The target was a DUF4440 domain-containing protein: MSTTVQPPDEQVTTELHAIERRRQRALVDVDLETLDDLFDDTLVHTHAHGITHTKTQLLEHTVNRRPYLRITRGEITIRLIGDVAVMTGPLTNLIRTPDGGQRTLAGVATQVLRRDNHRGWRFVTFQMTPYSEQT

The starting binder was this nanobody, numbered sequentially along its chain: QVQLVESGGGLVQPGGSLRLSCAASGFTIRDNLMTWVRQAPGKGPEWIAVITRKGPIIRTDSTKGRFTISRDNAKNTLYLQMTSLKPEDTALYYCAKIGPNSSSGRRKYRGPGTQVTVSS

The predicted pose of the binder on its target:
């Protein structure tokens, strides 16, 4: 039997938006306890340039490079498949570059969360497709 | 009552080694994110390494693989093995339990620290 794709109710919508805001703040502040709690141990995080990190690698990257200066989001579309949530929407990162400069990286992110009835929603996938220049 | 007490610091020549210990009471180190931090005079605090709740080690660039964090859950004790010590490693070293709203340089629970001096 297949699980159908469902829209979230208002409670789940509010919860998932709050969780995404917690992720954004924790990345900017390098709040490791919050990130450790929000990221599933099986997390796969693919950056806009195609480098993929496990949870541990992302946490090391975040501590060592402090890459996120500011994160903003556009409208997020949420779809539910059983205990899985798929969030899609615009994302803009202001990023600290390795040479000490800053760069704005904007695109569309797809994020996947799974619900743990004891611990709530946790991120299992992140992937971002950057906007290309238009001609 | 959460307490952390560091020991094992002292004066050491360049190239030497030290092992720092951090005895924890009032909580179980196995269930928490634990870190070593150092602070040199006139500088901000610098994270050295973090050991996660499940055991994976998050390593920082600050010591370039010369320092190793570990724990002994039976003794509720955190360790920092330091090798190839350099004068720039001179600092107050302390352990900390990373809590909510932790950011670079902020720790909610820390010990008083142990001084490491690497003398010319």
């Amino acid at each position: 039997m297949s699980t159908t794709v469902q829209p979230p109710d208002e409670q789940v919508t509010t919860e998932l938006h709050a969780i995404e805001r917690r992720r954004q703040r924790a990345l900017v502040d390098v709040d490791l306890e919050t990130l450790d709690d929000l990221f599933d141990d099986t997390l796969v995080h693919t950056h806009a340039h195609g480098i993929t990190h496990t949870k541990t690698q992302l946490l090391e990257h975040t501590v060592n490079r402090r890459p996120y200066l500011r994160i903003t989001r556009g409208e997020i579309t949420i779809r539910l498949i059983g205990d899985v949530a798929v969030m899609t929407g615009p994302l803009t990162n202001l990023i600290r570059t390795p040479d000490g400069g800053q760069r704005t990286l904007a695109g569309v992110a797809t994020q996947v969360l799974r619900r743990d009835n004891h611990r709530g929603w946790r991120f299992v996938t992140f992937q971002m497709t950057p906007y290309s220049e238009q001609t | 009552q959460v307490q952390l007490v560091e020991s094992g610091g002292g004066l050491v020549q360049p190239g030497g080694s030290l092992r720092l210990s951090c005895a924890a009471s009032g909580f179980t180190i196995r269930d928490n994110l634990m870190t070593w931090v150092r602070q040199a005079p006139g500088k901000g605090p610098e994270w050295i390494a973090v050991i996660t709740r499940k055991g994976p080690i998050i390593r920082t660039d600050s010591t370039k693989g010369r320092f190793t964090i570990s724990r002994d859950n039976a003794k509720n004790t955190l360790y920092l093995q330091m090798t190839s010590l350099k004068p720039e490693d001179t600092a107050l070293y302390y352990c900390a339990k990373i809590g909510p709203n932790s950011s670079s340089g902020r720790r909610k629970y820390r010990g008083p620290g142990t001084q490491v001096t690497v003398s010319s």

All structures and outcomes here were computed rather than measured, so real binding may differ.

## Design 1: S104D

Binder S104, in CDR3, had no lasting contact with the target. With S104D made, predicted recognition continued essentially unaltered. The aspartate found no partner either, which probably explains the indifference. Elsewhere, binder I57 met target L59, and binder D61 lost its backbone hydrogen bond to target N64. The starting design remained the template for further substitutions.

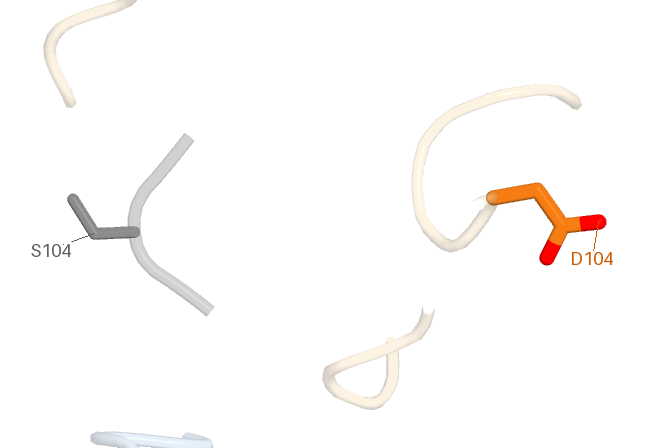
S104D, with the old binder laid onto the new pose and no target residue near enough to draw; close-ups show old side chains gray, new ones orange and target residues blue. Throughout, dashed lines are the polar contacts of just the one model drawn; only those that persist from model to model count as bonds in the text.

## Design 2: S103N

Neighboring S103 also lacked a steady partner. When the binder took on S103N, its modelled engagement was preserved. Asparagine stayed off the target too, apparently leaving its amide nothing to bond with. The template was unchanged.

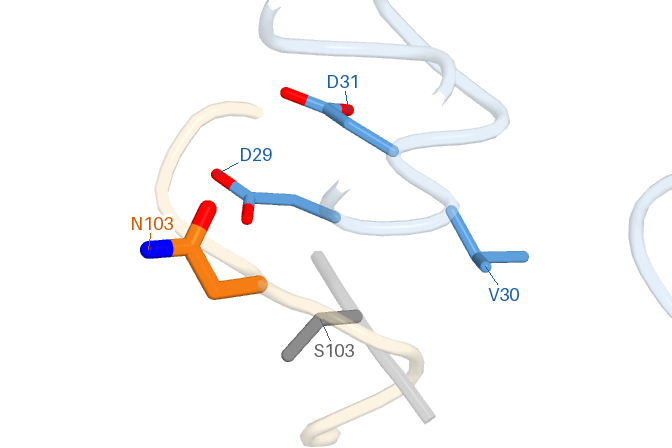
S103N, shown with target D29, V30 and D31.

## Design 3: R53A/K54H

In the binder's CDR2, R53 sat near the like charge of target R119, while K54 formed a salt bridge with target D41. By the model's reckoning, R53A/K54H was a weaker binder than the template, and it was dropped. The variant could not be placed reliably. Losing positive charge beside an acidic surface may have outweighed any relief from repulsion, though neither substitution was tested alone.

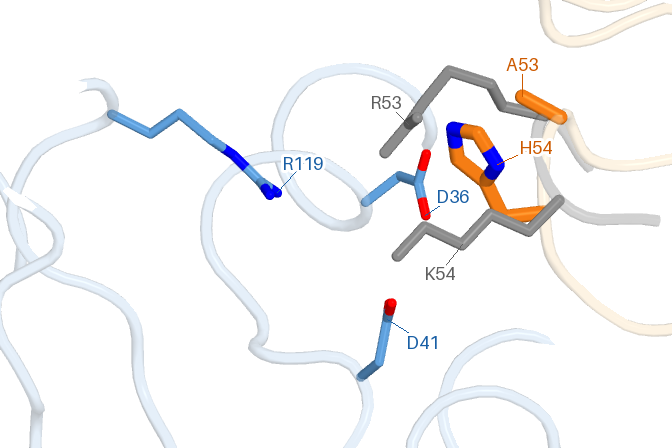
R53A/K54H laid onto the earlier pose, with target D36, D41 and R119.

## Design 4: P56S/S103G

Binder P56, in CDR2, grazed target T56, while S103 in CDR3 made no regular contact. With P56S/S103G engineered in, the target was predicted to find the binder a far tighter partner, and this became the template.

The new serine still only brushed target T56 and the glycine had no steady contact, but framework W47 gained packing against target V30. Removing a proline and adding a glycine both free the backbone, which may have let the loops settle better. The gain cannot be assigned to either alone.

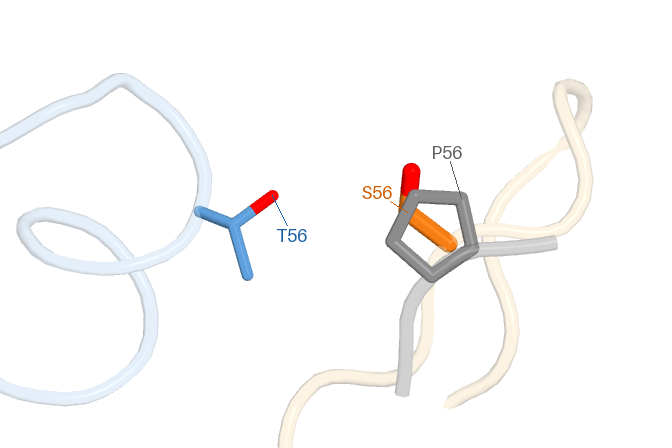
P56S beside target T56.

## Design 5: L33R/R59Q

Binder L33, in CDR1, lay against target L32, E33 and D36, and R59 in CDR2 made backbone hydrogen bonds to target E60 and N64. The predicted binding verdict on L33R/R59Q was much worse, so the template stayed. No dependable arrangement of the complex emerged. Arginine might seem suited to the acidic neighbors, but it plausibly spoiled the hydrophobic contact with target L32. R59Q may also have contributed.

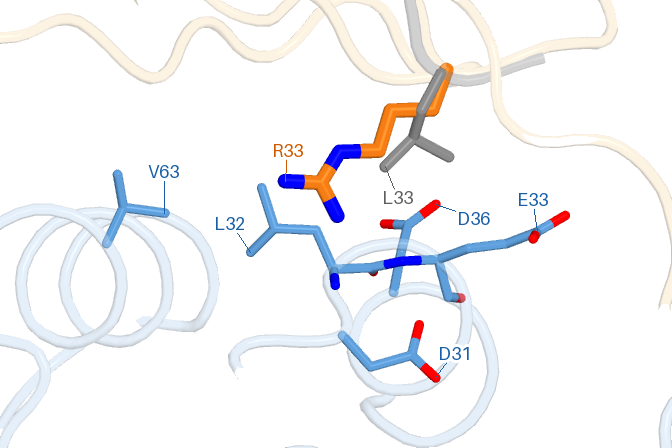
L33R laid onto the earlier pose, with target D31, L32, E33, D36 and V63.

## Design 6: T52S/P100S

Binder T52 (CDR2) lightly touched target D36, as P100 (CDR3) did target E33. Once T52S/P100S was made, computed recognition deteriorated sharply, and the pair was discarded.

Binder S52 kept the faint contact, while S100 hydrogen-bonded to target D31 and made a backbone hydrogen bond with target E33. However, the binder shifted, separating its W47 from target V30 and its V50 from target L32. The new polar bonds apparently could not repay the lost hydrophobic packing.

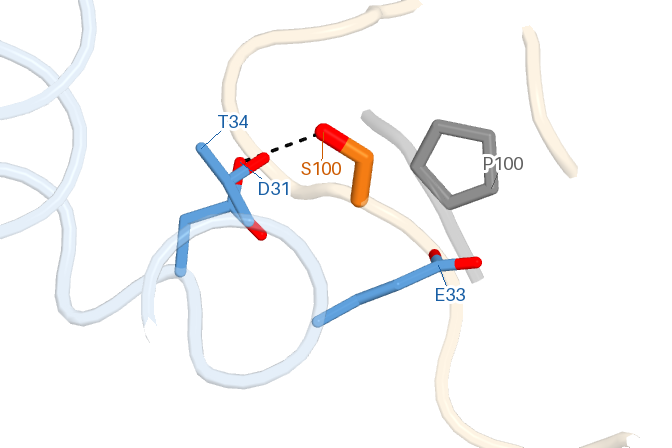
P100S with target D31, E33 and T34.

## Design 7: I58F/I98Y

Binder I58 (CDR2) rested on L59 and E60 of a target helix, and I98 (CDR3) skimmed target L32 and E33. When the binder took on I58F/I98Y, its expected engagement was severely impaired, and the template stood.

Binder F58 kept only target L59, and Y98 had no stable partner. In the shifted complex, binder W47 left target V30 and L32 and gained N64, while binder L33 lost target D36. One or both aromatic rings may have been too bulky for the original fit.

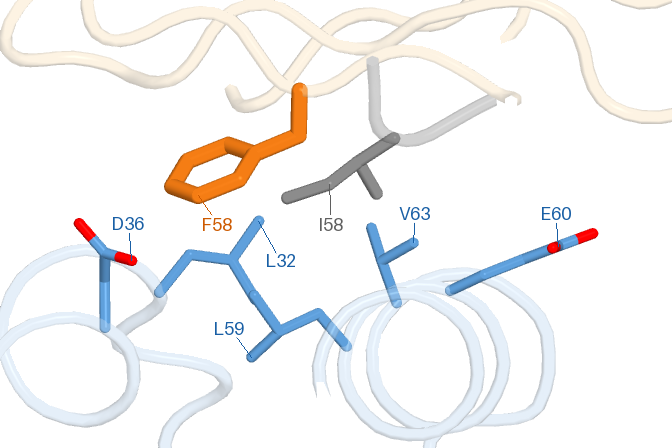
I58F with target L32, D36, L59, E60 and V63.

## Design 8: T52K

Binder T52 had only a glancing contact with target D36. The model rated T52K a far weaker binder than the template, and it was not kept.

The lysine formed a salt bridge with target D36 but also approached target K55, while binder K54 came near target R119. Binder L33 lost target D36, and binder V50 lost target L32. Repulsion and disturbed packing likely cost more than the bridge returned.

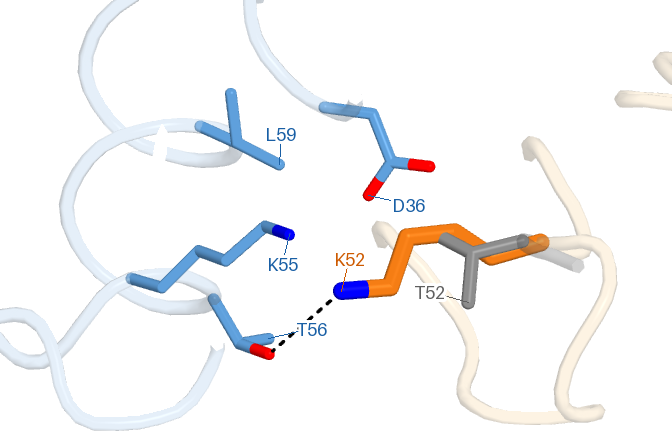
T52K with target D36, K55, T56 and L59.

## Design 9: R53G

In the current template, binder R53 formed salt bridges with target E33, D36 and D37. With R53G engineered in, the target had a looser predicted partner, so arginine stayed. The binder docked differently, its glycine just reaching target E60. This suggests that the arginine had helped orient CDR2 on the acidic patch.

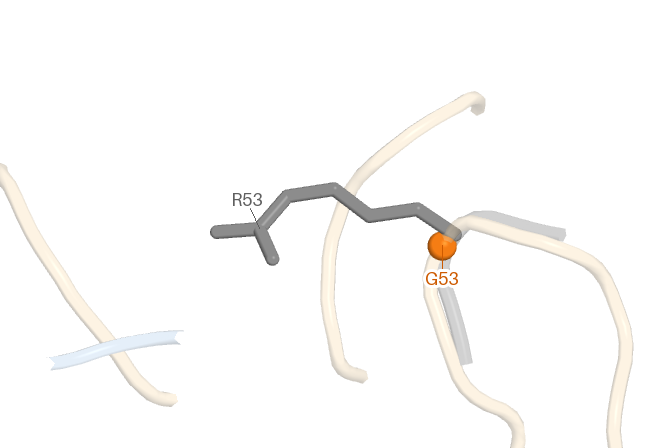
R53G, with the old binder laid onto the new pose and no target residue close enough to draw.

## Design 10: R53T

R53T replaced the same salt-bridging arginine with a short polar side chain. The computed binding verdict was worse, leaving the template in place. The binder again sat differently, with T53 making side-chain and backbone hydrogen bonds to target E60. A neutral hydroxyl seemingly could not replace arginine's reach and charge.

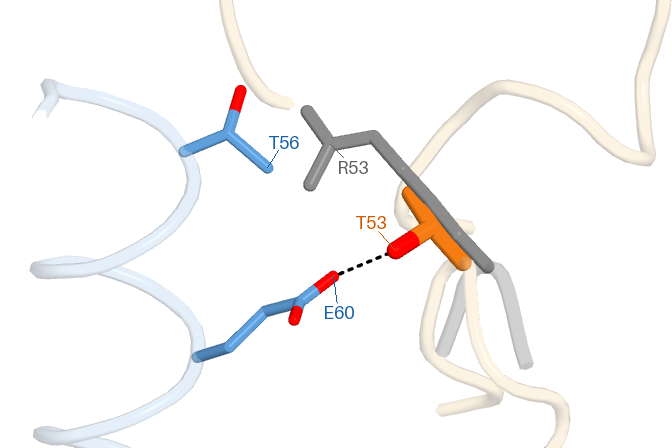
R53T with target T56 and E60, the old binder laid onto the new pose.

## Design 11: R107F

Binder R107, in CDR3, had no persistent contact with the target. With R107F made, predicted recognition improved, and this design became the template.

Phenylalanine did not engage the target either, but binder G103 gained a backbone hydrogen bond to target R66. An indirect effect on the shape of CDR3 is possible, though contacts at position 107 do not explain the result.

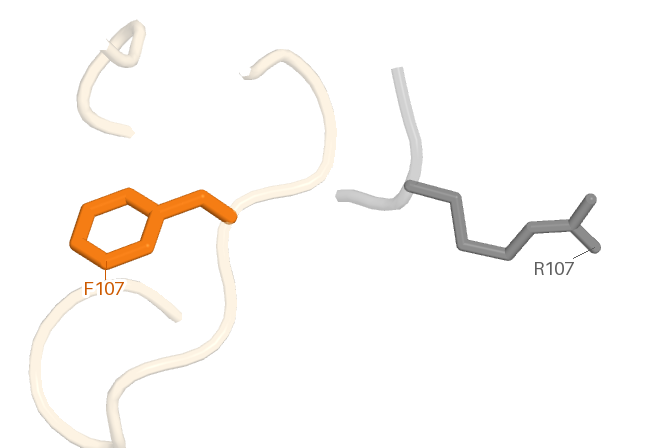
R107F, with the old binder laid onto the new pose and no target residue within drawing range.

## Design 12: L33N/S56T

Binder L33 nestled against target L32, E33 and D36, while binder S56 brushed target T56. On taking on L33N/S56T, the binder had greatly impaired modelled engagement, and neither substitution was carried forward. Its placement was too uncertain to read contacts from. Putting a polar residue against target L32 is a plausible cause, but the branched threonine cannot be excluded.

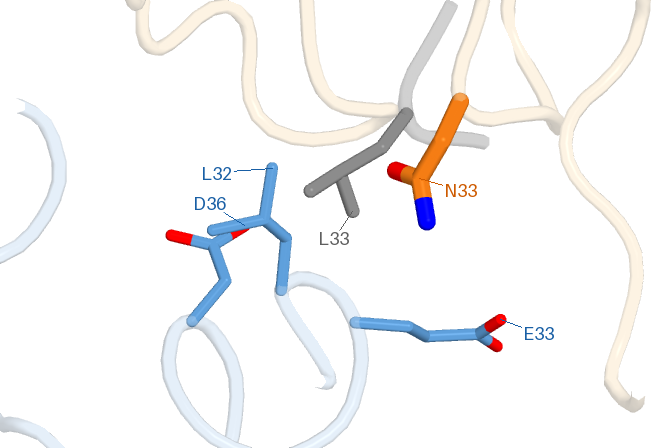
L33N with target L32, E33 and D36.

## Design 13: R53E

Binder R53 paired with target E33 and D36 in this template. By the model's reckoning, R53E was a far weaker binder, and the template was retained.

The glutamate held no steady contact, the binder shifted, and its V50 came away from target L32. Glycine and threonine had only removed the positive charge, whereas reversing it probably added repulsion from the acidic helix.

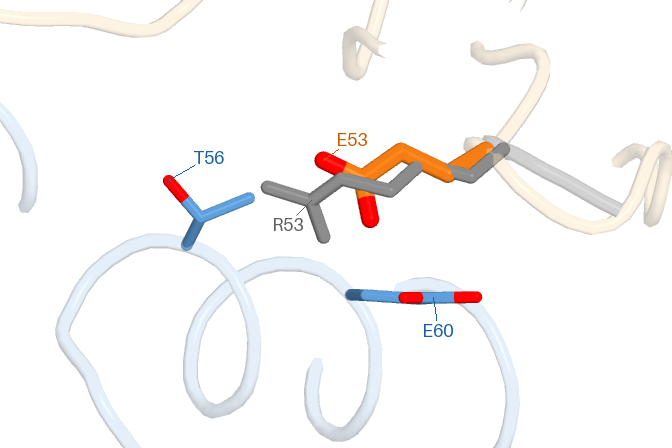
R53E with target T56 and E60, the old binder laid onto the new pose.

## Design 14: L33H/I98K

Binder L33 contacted target L32, E33 and D36, and binder I98 grazed target L32 and E33. With L33H/I98K engineered in, the target was expected to find a much looser partner, so the pair was dropped.

Binder H33 kept target L32 and E33, while K98 bridged to target D31 and leaned on E33. But the complex shifted: binder W47 lost target L32, and binder R53 lost its bridge to target D36. Binder K54 stopped packing against target D41 and approached target K55, R119 and R122. As with T52K, a new salt bridge seemingly failed to offset the disruption around it.

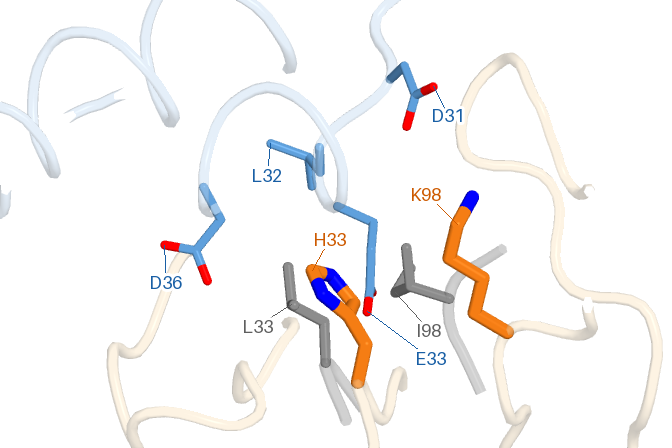
L33H/I98K with target D31, L32, E33 and D36.

## Design 15: R59H

Binder R59 made backbone hydrogen bonds to target E60 and N64, plus a salt bridge with E60. The predicted binding verdict on R59H was about steady, and the template kept its arginine. Histidine preserved the backbone bonds and lay against target E60, suggesting that this salt bridge was dispensable.

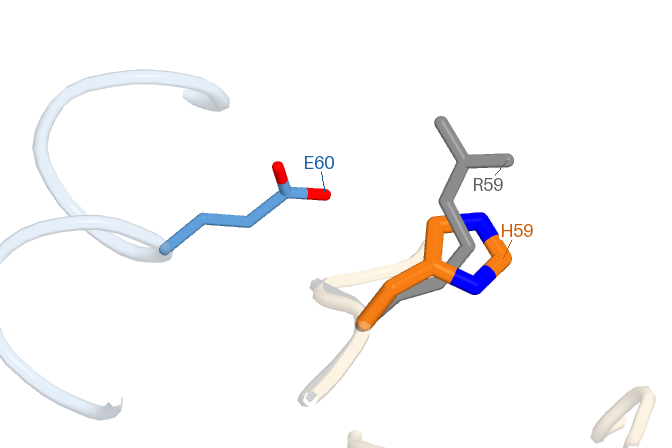
R59H beside target E60.

## What the predictions favor

The best design carried P56S/S103G/R107F and ranked far above the start, with a confidently predicted interface: QVQLVESGGGLVQPGGSLRLSCAASGFTIRDNLMTWVRQAPGKGPEWIAVITRKGSIIRTDSTKGRFTISRDNAKNTLYLQMTSLKPEDTALYYCAKIGPNSGSGRFKYRGPGTQVTVSS

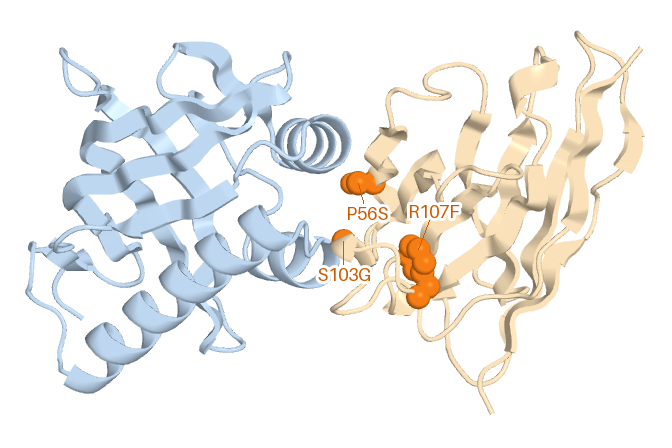
The final complex, with the target pale blue, the binder pale orange and side chains that differ from the start as orange spheres.

The predictions favor a hydrophobic center, with binder L33, W47 and V50 around target L32, W47 also on target V63, and I58 on target L59 and E60. Beside it, they favor long positive side chains: binder R53 for target E33 and D36, and K54 for target D41. Binder R59 and D61 supplied backbone hydrogen bonds to the helix bearing target E60 and N64, with D61 also bridging to target R65, and position 59 tolerated histidine. In the binder's loops, the model preferred S56 together with G103, which ultimately bonded to target R66, and phenylalanine at 107.

The predictions argue against glycine, threonine or glutamate at binder position 53, and lysine at 52. Polar replacements for L33, aromatics at 58 and 98, and serines at 52 and 100 also fared badly, although only paired substitutions tested them. Above all, they favor keeping the packing around target L32 over adding polar contacts at its expense.